Minibinder substitutions against a Flavobacteriaceae HEPN domain-containing protein

Target, a HEPN domain-containing protein from Flavobacteriaceae: MGTFAEHITQSRNNLDFLSKVNTNINNSWDWQVTVCFYSALHLMNAHIVSKTHKNYLSHNQVAEVINPFNSLSVAKLDEETYLSYNKLVQLSRRARYLLSENFTKKGIVDVQPACITYSKHFKKSIYHLDKVLSFICKNYNVNFGKINISCIDLKGLEYTYFTIS

Starting binder: MSKDLEKFVEKFFKNIRKHIKQDLKDDFEKALRGSSSSDKDEEKKKYKKAQKEADKRVNKAEKAMLEAVKKNQ

Predicted starting complex, target first:
């Protein structure tokens, strides 16, 4: 059982890791997208723990609990934050080992080759992660500093939790 | 620098392995709930195959990332 504080700490560690990978490892957009997702997973579990005293390791279980249309959940989100979390899931699964969403069959027996991840996918991940962070900071008394990242597709854009160089 | 980044990679993949293991277990348990006894044997075979394939992919990915970290020293 992870606590709220433990989930927030893990998310902070993942964000520090993201900045280090971004700065030090070339051609790693797939892993940066993946780290963005796992940061958001812990943020969502922090929210879920605060509402239910439960937490989940599975992204499917998290998605069910935060679904705005799940009338039985006290941890359901607004549609915008929920959609951002699901986009982070989709981008991460696209990048790493996952079934194509267009070719998904029951189970993971039908594993497809990972799709190539470009800087534009990282841009989408940052956009959605910023929204998830905003939700957490607005609804819980938690501060996140700005994380330094470099990405050509993000130049000239501003985000609440990221400094773009 | 690179030793710190190597430790972050190892910690990240340790955490990811836990999440993948739970995702696979969850899918397997859902498949069992709708299965006859002969179908349950087939679902167990699929689950074990999925576990082995996931382990292969994660191990390969971790190795590749650690090698990239070492080369960028």
């Amino acid at each position: 059982m992870g606590t709220f504080a433990e989930h927030i700490t893990q998310s902070r560690n993942n964000l520090d890791f993201l900045s280090k990978v971004n700065t030090n490892i070339n051609n790693s957009w797939d892993w940066q997208v993946t780290v963005c997702f796992y940061s958001a997973l812990h943020l969502m579990n922090a929210h879920i723990v605060s509402k239910t005293h439960k937490n989940y390791l599975s992204h499917n279980q998290v998605a069910e609990v935060i679904n705005p249309f799940n009338s039985l959940s006290v941890a359901k989100l607004d549609e915008e934050t929920y959609l951002s979390y699901n986009k982070l899931v989709q981008l991460s699964r696209r990048a790493r080992y996952l079934l194509s969403e267009n070719f998904t069959k029951k189970g993971i027996v039908d594993v497809q080759p990972a799709c190539i991840t470009y800087s534009k996918h990282f841009k989408k991940s940052i956009y959605h992660l910023d929204k998830v962070l905003s939700f957490i900071c607005k609804n819980y008394n938690v501060n996140f500093g700005k994380i330094n990242i470099s990405c050509i597709d993000l130049k000239g854009l501003e985000y609440t939790y990221f400094t773009i160089s | 620098m690179s030793k710190d980044l190597e430790k972050f990679v190892e910690k990240f993949f340790k955490n990811i392995r836990k999440h993948i293991k739970q995702d696979l277990k969850d899918d397997f348990e859902k498949a069992l709930r709708g299965s006859s006894s002969s179908d349950k044997d087939e679902e167990k075979k699929k689950y074990k195959k999925a576990q082995k394939e996931a382990d292969k992919r994660v191990n390969k990915a971790e190795k590749a990332m650690l090698e990239a970290v070492k080369k960028n020293q």

All structures and binding outcomes described here were predicted by computation, not measured.

Round 1. Q22A shortened a glutamine in the binder's first helix that lay against target loop residues L57 and S58. The substitution was computed to be favorable and became the baseline. Alanine kept both contacts, suggesting that a methyl group was enough here and spared the cost of ordering a flexible polar side chain.

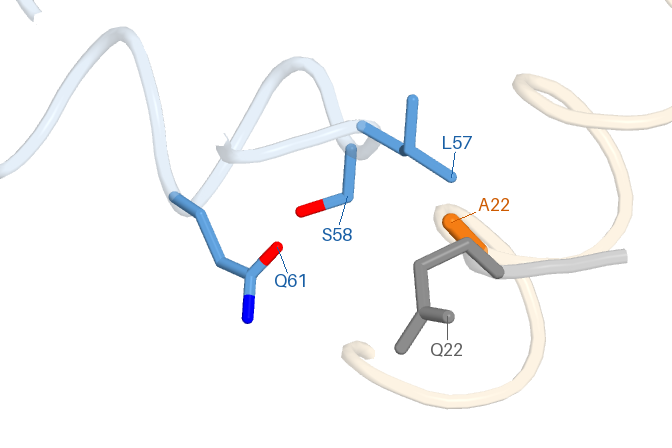
Q22A beside target L57, S58 and Q61, with the old side chain in gray, the new one in orange and target residues in blue. Here and below, any dashes link polar atoms that lie close in one sampled model; some don't hold up in repeat predictions, and the text doesn't count them.

Round 2. A31G removed the methyl group from a first-helix alanine with no consistent target contact. It was predicted to be harmless but no improvement, so the baseline stood. Glycine made no lasting contact either, although binder I20 now touched target L98.

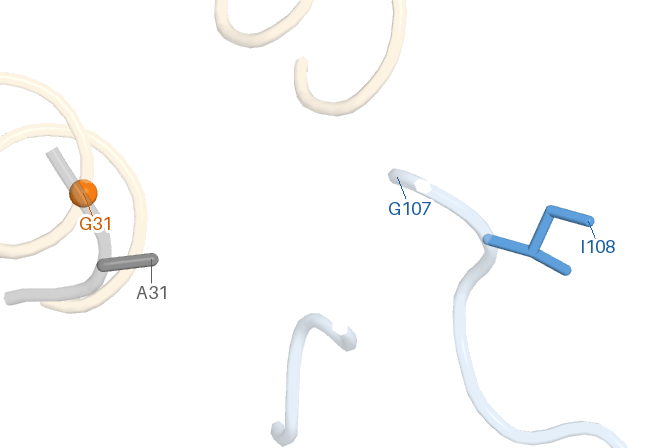
A31G with target G107 and I108.

Round 3. N15R replaced a first-helix asparagine that touched target Q10 and hydrogen-bonded to target H42. Predicted binding was essentially unchanged, and asparagine stayed. Arginine hydrogen-bonded to Q10 instead, and binder K30 gained a salt bridge with target E64. One polar interaction may simply have compensated for another.

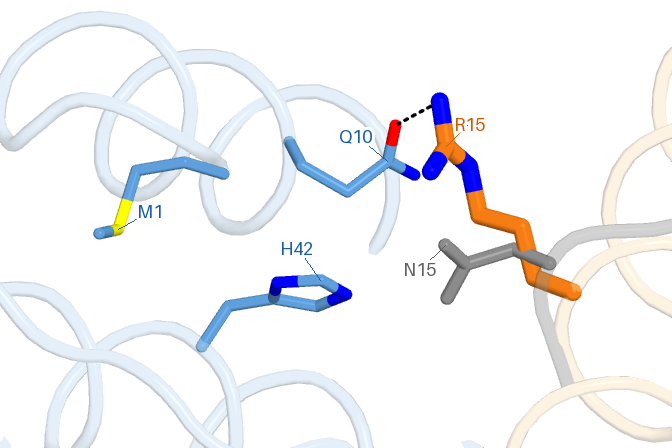
N15R with target M1, Q10 and H42.

Round 4. K46L changed a lysine in the binder's second helix that had no persistent contact with the target. This was predicted to improve binding and was carried forward. Leucine rested against target G107 and V109, while binder K18 picked up target L57. A nonpolar side chain probably suited this hydrophobic stretch of loop better than a charged one.

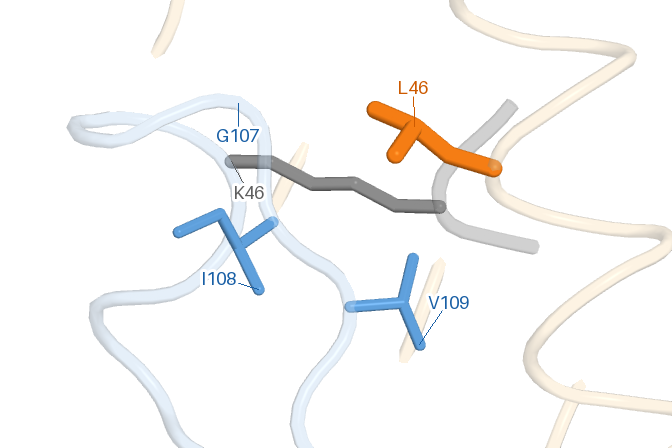
K46L with target G107, I108 and V109.

Round 5. L5W enlarged a leucine near the start of the first helix, where it met target F17, K20 and N24. The variant was expected to be a weaker binder and was dropped. Tryptophan kept F17 and K20 and reached target V21, but lost N24. Its double ring may have been too bulky to sit well against this target helix.

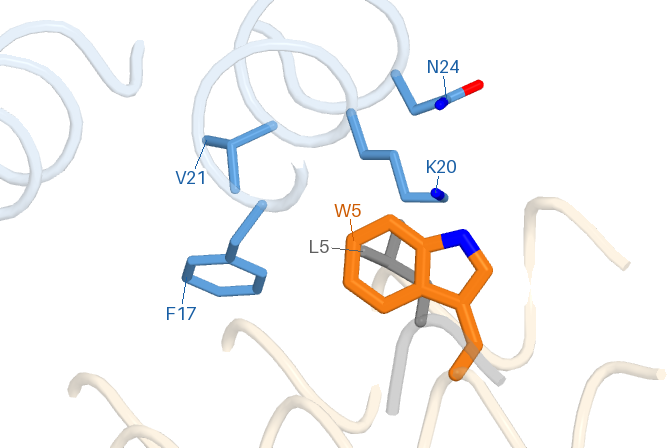
L5W with target F17, K20, V21 and N24.

Round 6. E42L replaced a second-helix glutamate that did not regularly touch the target. The change was computed to be neutral and was not kept. Leucine also stayed clear, though binder M65 gained a contact with target I25. Added hydrophobicity apparently offered little without a surface to cover.

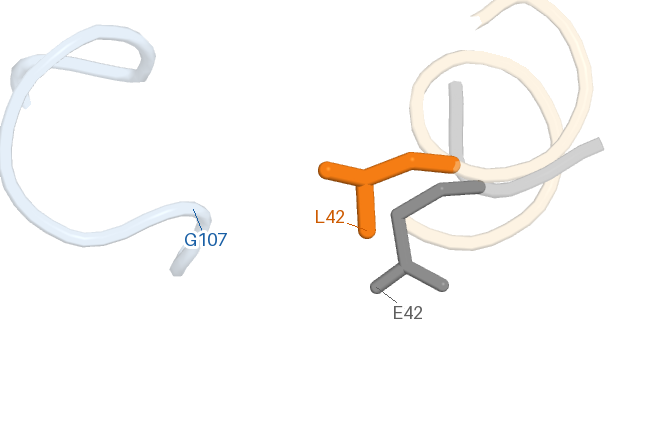
E42L with target G107.

Round 7. F8E put an acid in place of a first-helix phenylalanine lying against target F17 and K20. The result was expected to be a stronger binder and became the baseline. Glutamate preserved both contacts and added a salt bridge to K20, the likeliest source of the gain. Elsewhere, binder E53 met target L99, and binder R57 left target V111.

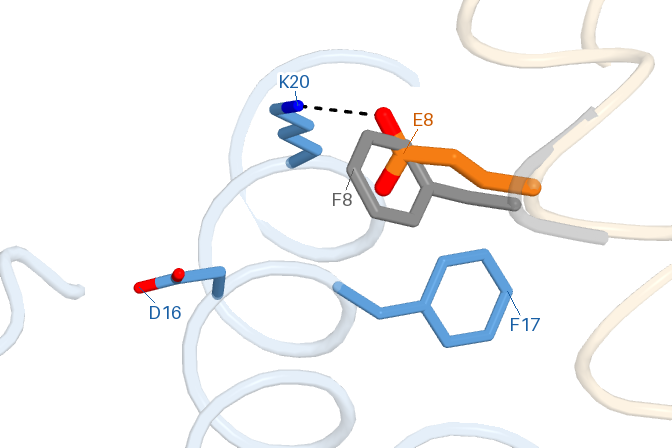
F8E with target D16, F17 and K20.

Round 8. I16L exchanged a first-helix isoleucine, nestled against target Y38, for its isomer. It was predicted to impair binding, so isoleucine remained. Leucine touched target W31 as well as Y38, but three nearby interactions disappeared: binder F12 with target Y38, binder K18 with target L57, and the hydrogen bond from binder N15 to target H42. Moving the side chain's branch point may have disturbed the neighbors' fit.

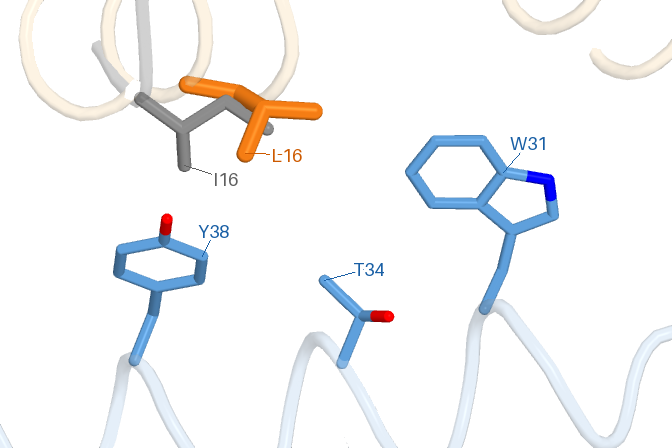
I16L with target W31, T34 and Y38.

Round 9. V69R replaced a valine late in the second helix that contacted target I25. This was computed to be unfavorable and was discarded. Arginine only grazed target N24 and I25. Binder N72 lost its hydrogen bond to the N24 backbone, and binder N15 and E53 lost their links to target H42 and L99, although binder R57 regained target V111. A long, charged side chain was probably a poor partner for the nonpolar I25.

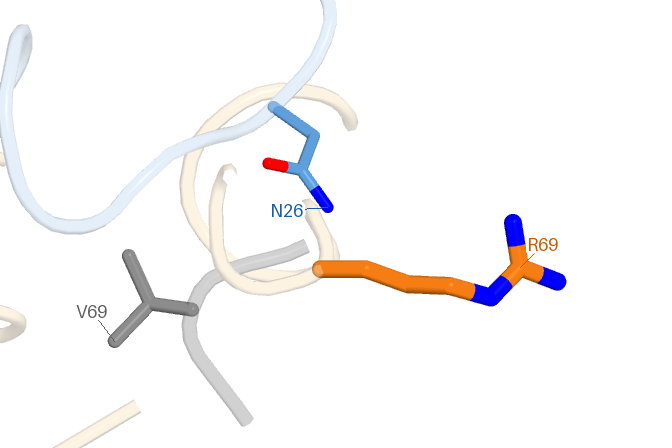
V69R with target N26, the old binder overlaid on the new pose.

Round 10. L5F+F28Y+N72S changed three binder positions together. In the first helix, L5 touched target F17, K20 and N24, and F28 touched target F103; at the end of the second, N72 hydrogen-bonded to the target N24 backbone. The combination was predicted to be helpful, and all three substitutions entered the baseline. F5 kept the leucine's partners and added target V21, without losing N24 as tryptophan had. Y28 only brushed target F103 and V109, and S72 touched N24 without the hydrogen bond. Binder L24, E43 and A68 gained contacts with target L99, I108 and I25, respectively, while binder K18, D23 and E53 lost theirs with target L57, S58 and L99. A better fit at position 5 was plausible, but no substitution could be credited separately.

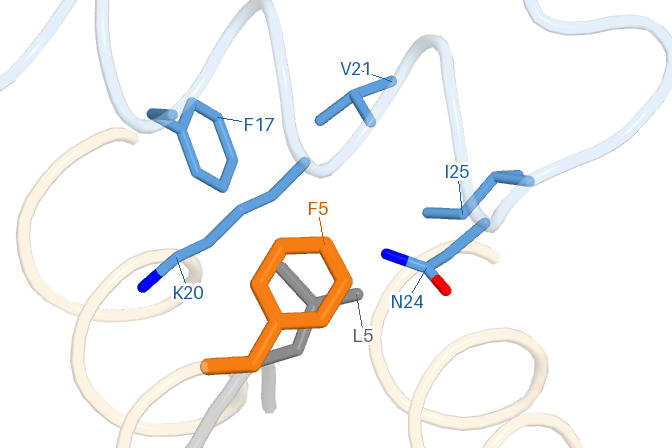
L5F with target F17, K20, V21, N24 and I25.

Round 11. D26N removed the charge from a first-helix aspartate that hydrogen-bonded to target S58. The effect was computed to be negligible, and the baseline was retained. Asparagine touched S58 without the bond, but binder D23 formed one to that serine, and binder H19 formed another to target H42. These replacements may have offset the loss.

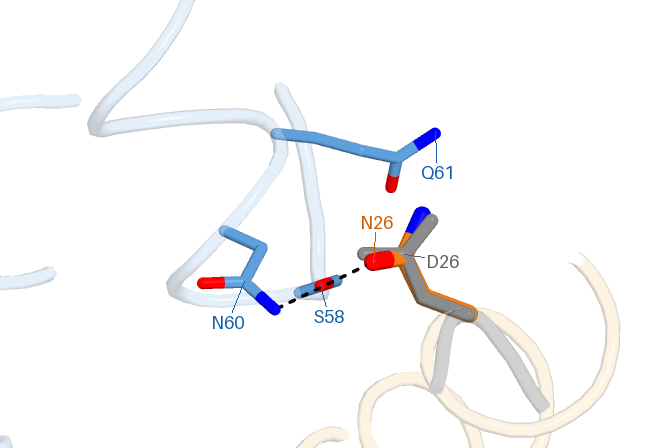
D26N with target S58, N60 and Q61.

Round 12. R57I replaced a second-helix arginine that leaned on target L98. It was predicted to be harmless, without enough benefit to be adopted. Isoleucine contacted target Y97 instead, and other contacts were traded, with binder A68 moving from target I25 to W31. The positive charge did not appear essential.

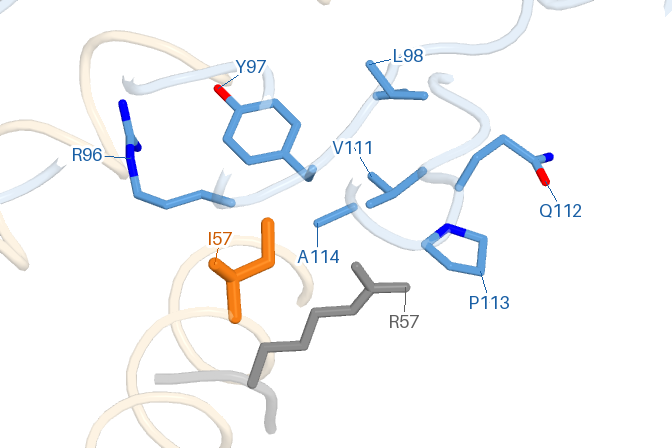
R57I with target R96, Y97, L98 and V111.

Round 13. L24I altered the branching of a first-helix leucine in contact with target L99. Predicted binding stayed about level, and leucine was kept. Isoleucine had no stable target partner, and the binder shifted. Binder E43 and L46 left target I108, and binder E53 left target V111, while binder K18, D23 and A50 reached target L57, S58 and F103. The gains may have balanced the losses.

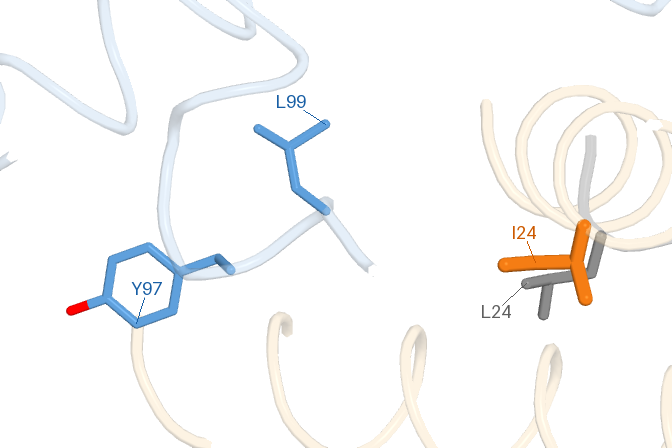
L24I with target Y97 and L99.

Round 14. Y28V shrank a first-helix tyrosine that only skimmed target F103 and V109. This too was computed to be neutral, leaving the baseline in place. Valine settled against F103 as the binder moved, again giving up contacts with target I108 and gaining one with target L57. An aromatic ring seemed unnecessary here.

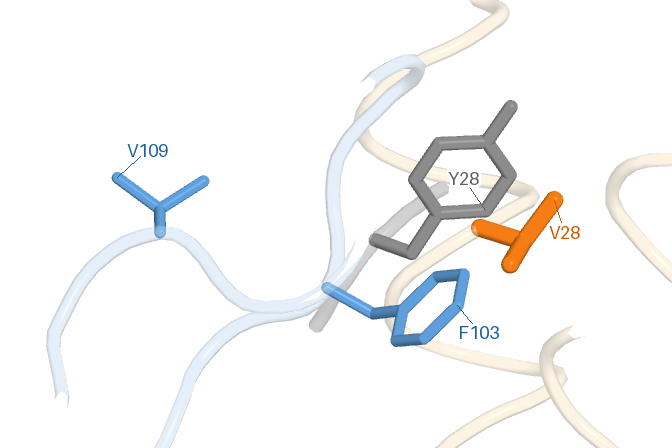
Y28V with target F103 and V109.

Round 15. F13V shortened a first-helix phenylalanine that rested on target W31. The substitution was predicted to be harmful and was rejected. Valine no longer reached the target reliably, and binder N15, E43 and M65 lost interactions with target H42, I108 and F17, respectively. Removing the ring probably left a gap beside W31 and loosened the surrounding interface.

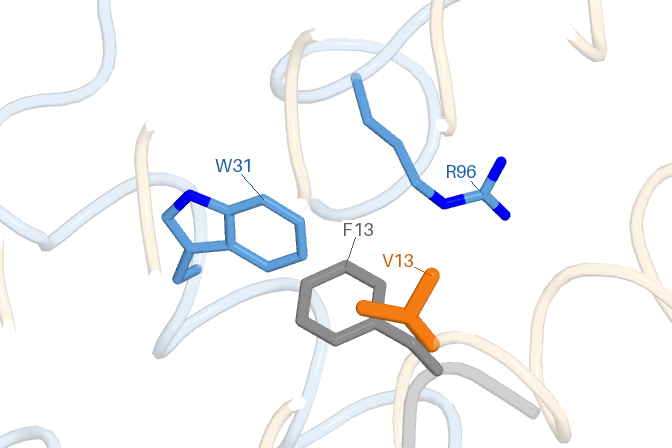
F13V with target W31 and R96.

Round 16. E8D shortened the first-helix glutamate that touched target F17 and K20 and formed a salt bridge with the lysine. It was predicted to make little difference, so glutamate stayed. Aspartate kept the F17 contact and the salt bridge, though it no longer lay along K20, and binder E43 lost target I108. Together with round 7, this suggested that charge mattered more than length.

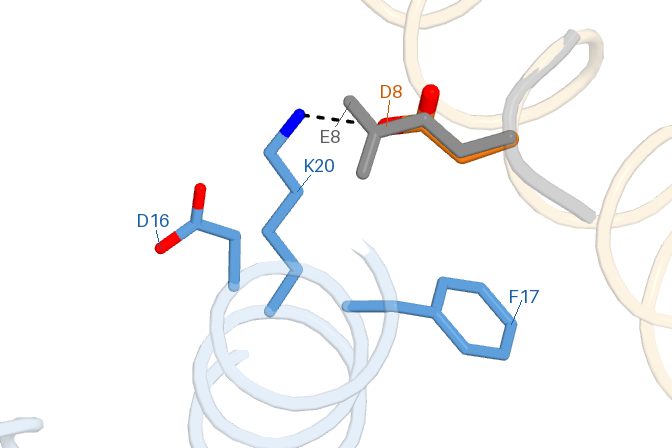
E8D with target D16, F17 and K20.

The best design was the round 10 baseline, carrying L5F+F8E+Q22A+F28Y+K46L+N72S. It had a confidently modelled interface and was expected to be a far stronger binder than the starting design.

Final binder: MSKDFEKEVEKFFKNIRKHIKADLKDDYEKALRGSSSSDKDEEKKLYKKAQKEADKRVNKAEKAMLEAVKKSQ

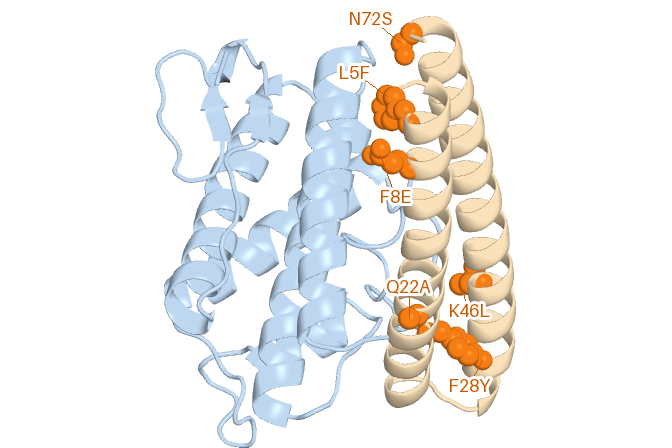
The final complex, with the target in pale blue, the binder in pale orange and side chains that differ from the start as orange spheres.

Overall, the predictions favored a closely fitted hydrophobic face over target F17, W31, V35 and Y38, supplied by binder F5, V9, F12, F13, I16, A61 and M65. Among those tested, position 13 preferred phenylalanine to the smaller valine, and position 16 preferred isoleucine to leucine. Position 5 accommodated leucine or phenylalanine, although the latter was tested only in combination.

Around that core, the predictions favored an acid of either length at binder position 8 to pair with target K20, a small residue at 22 against target L57 and S58, and a nonpolar one at 46 against the target loop from G107 to V109. Binder H19 and D23 hydrogen-bonded to the backbone of target L57 and H59, but were never varied. Binder positions 15, 24, 26, 28, 31, 42 and 57 each tolerated the alternative tried. The changes to avoid, by these predictions, were tryptophan at binder position 5, loss of the ring at 13, leucine at 16, and arginine at 69 beside target I25.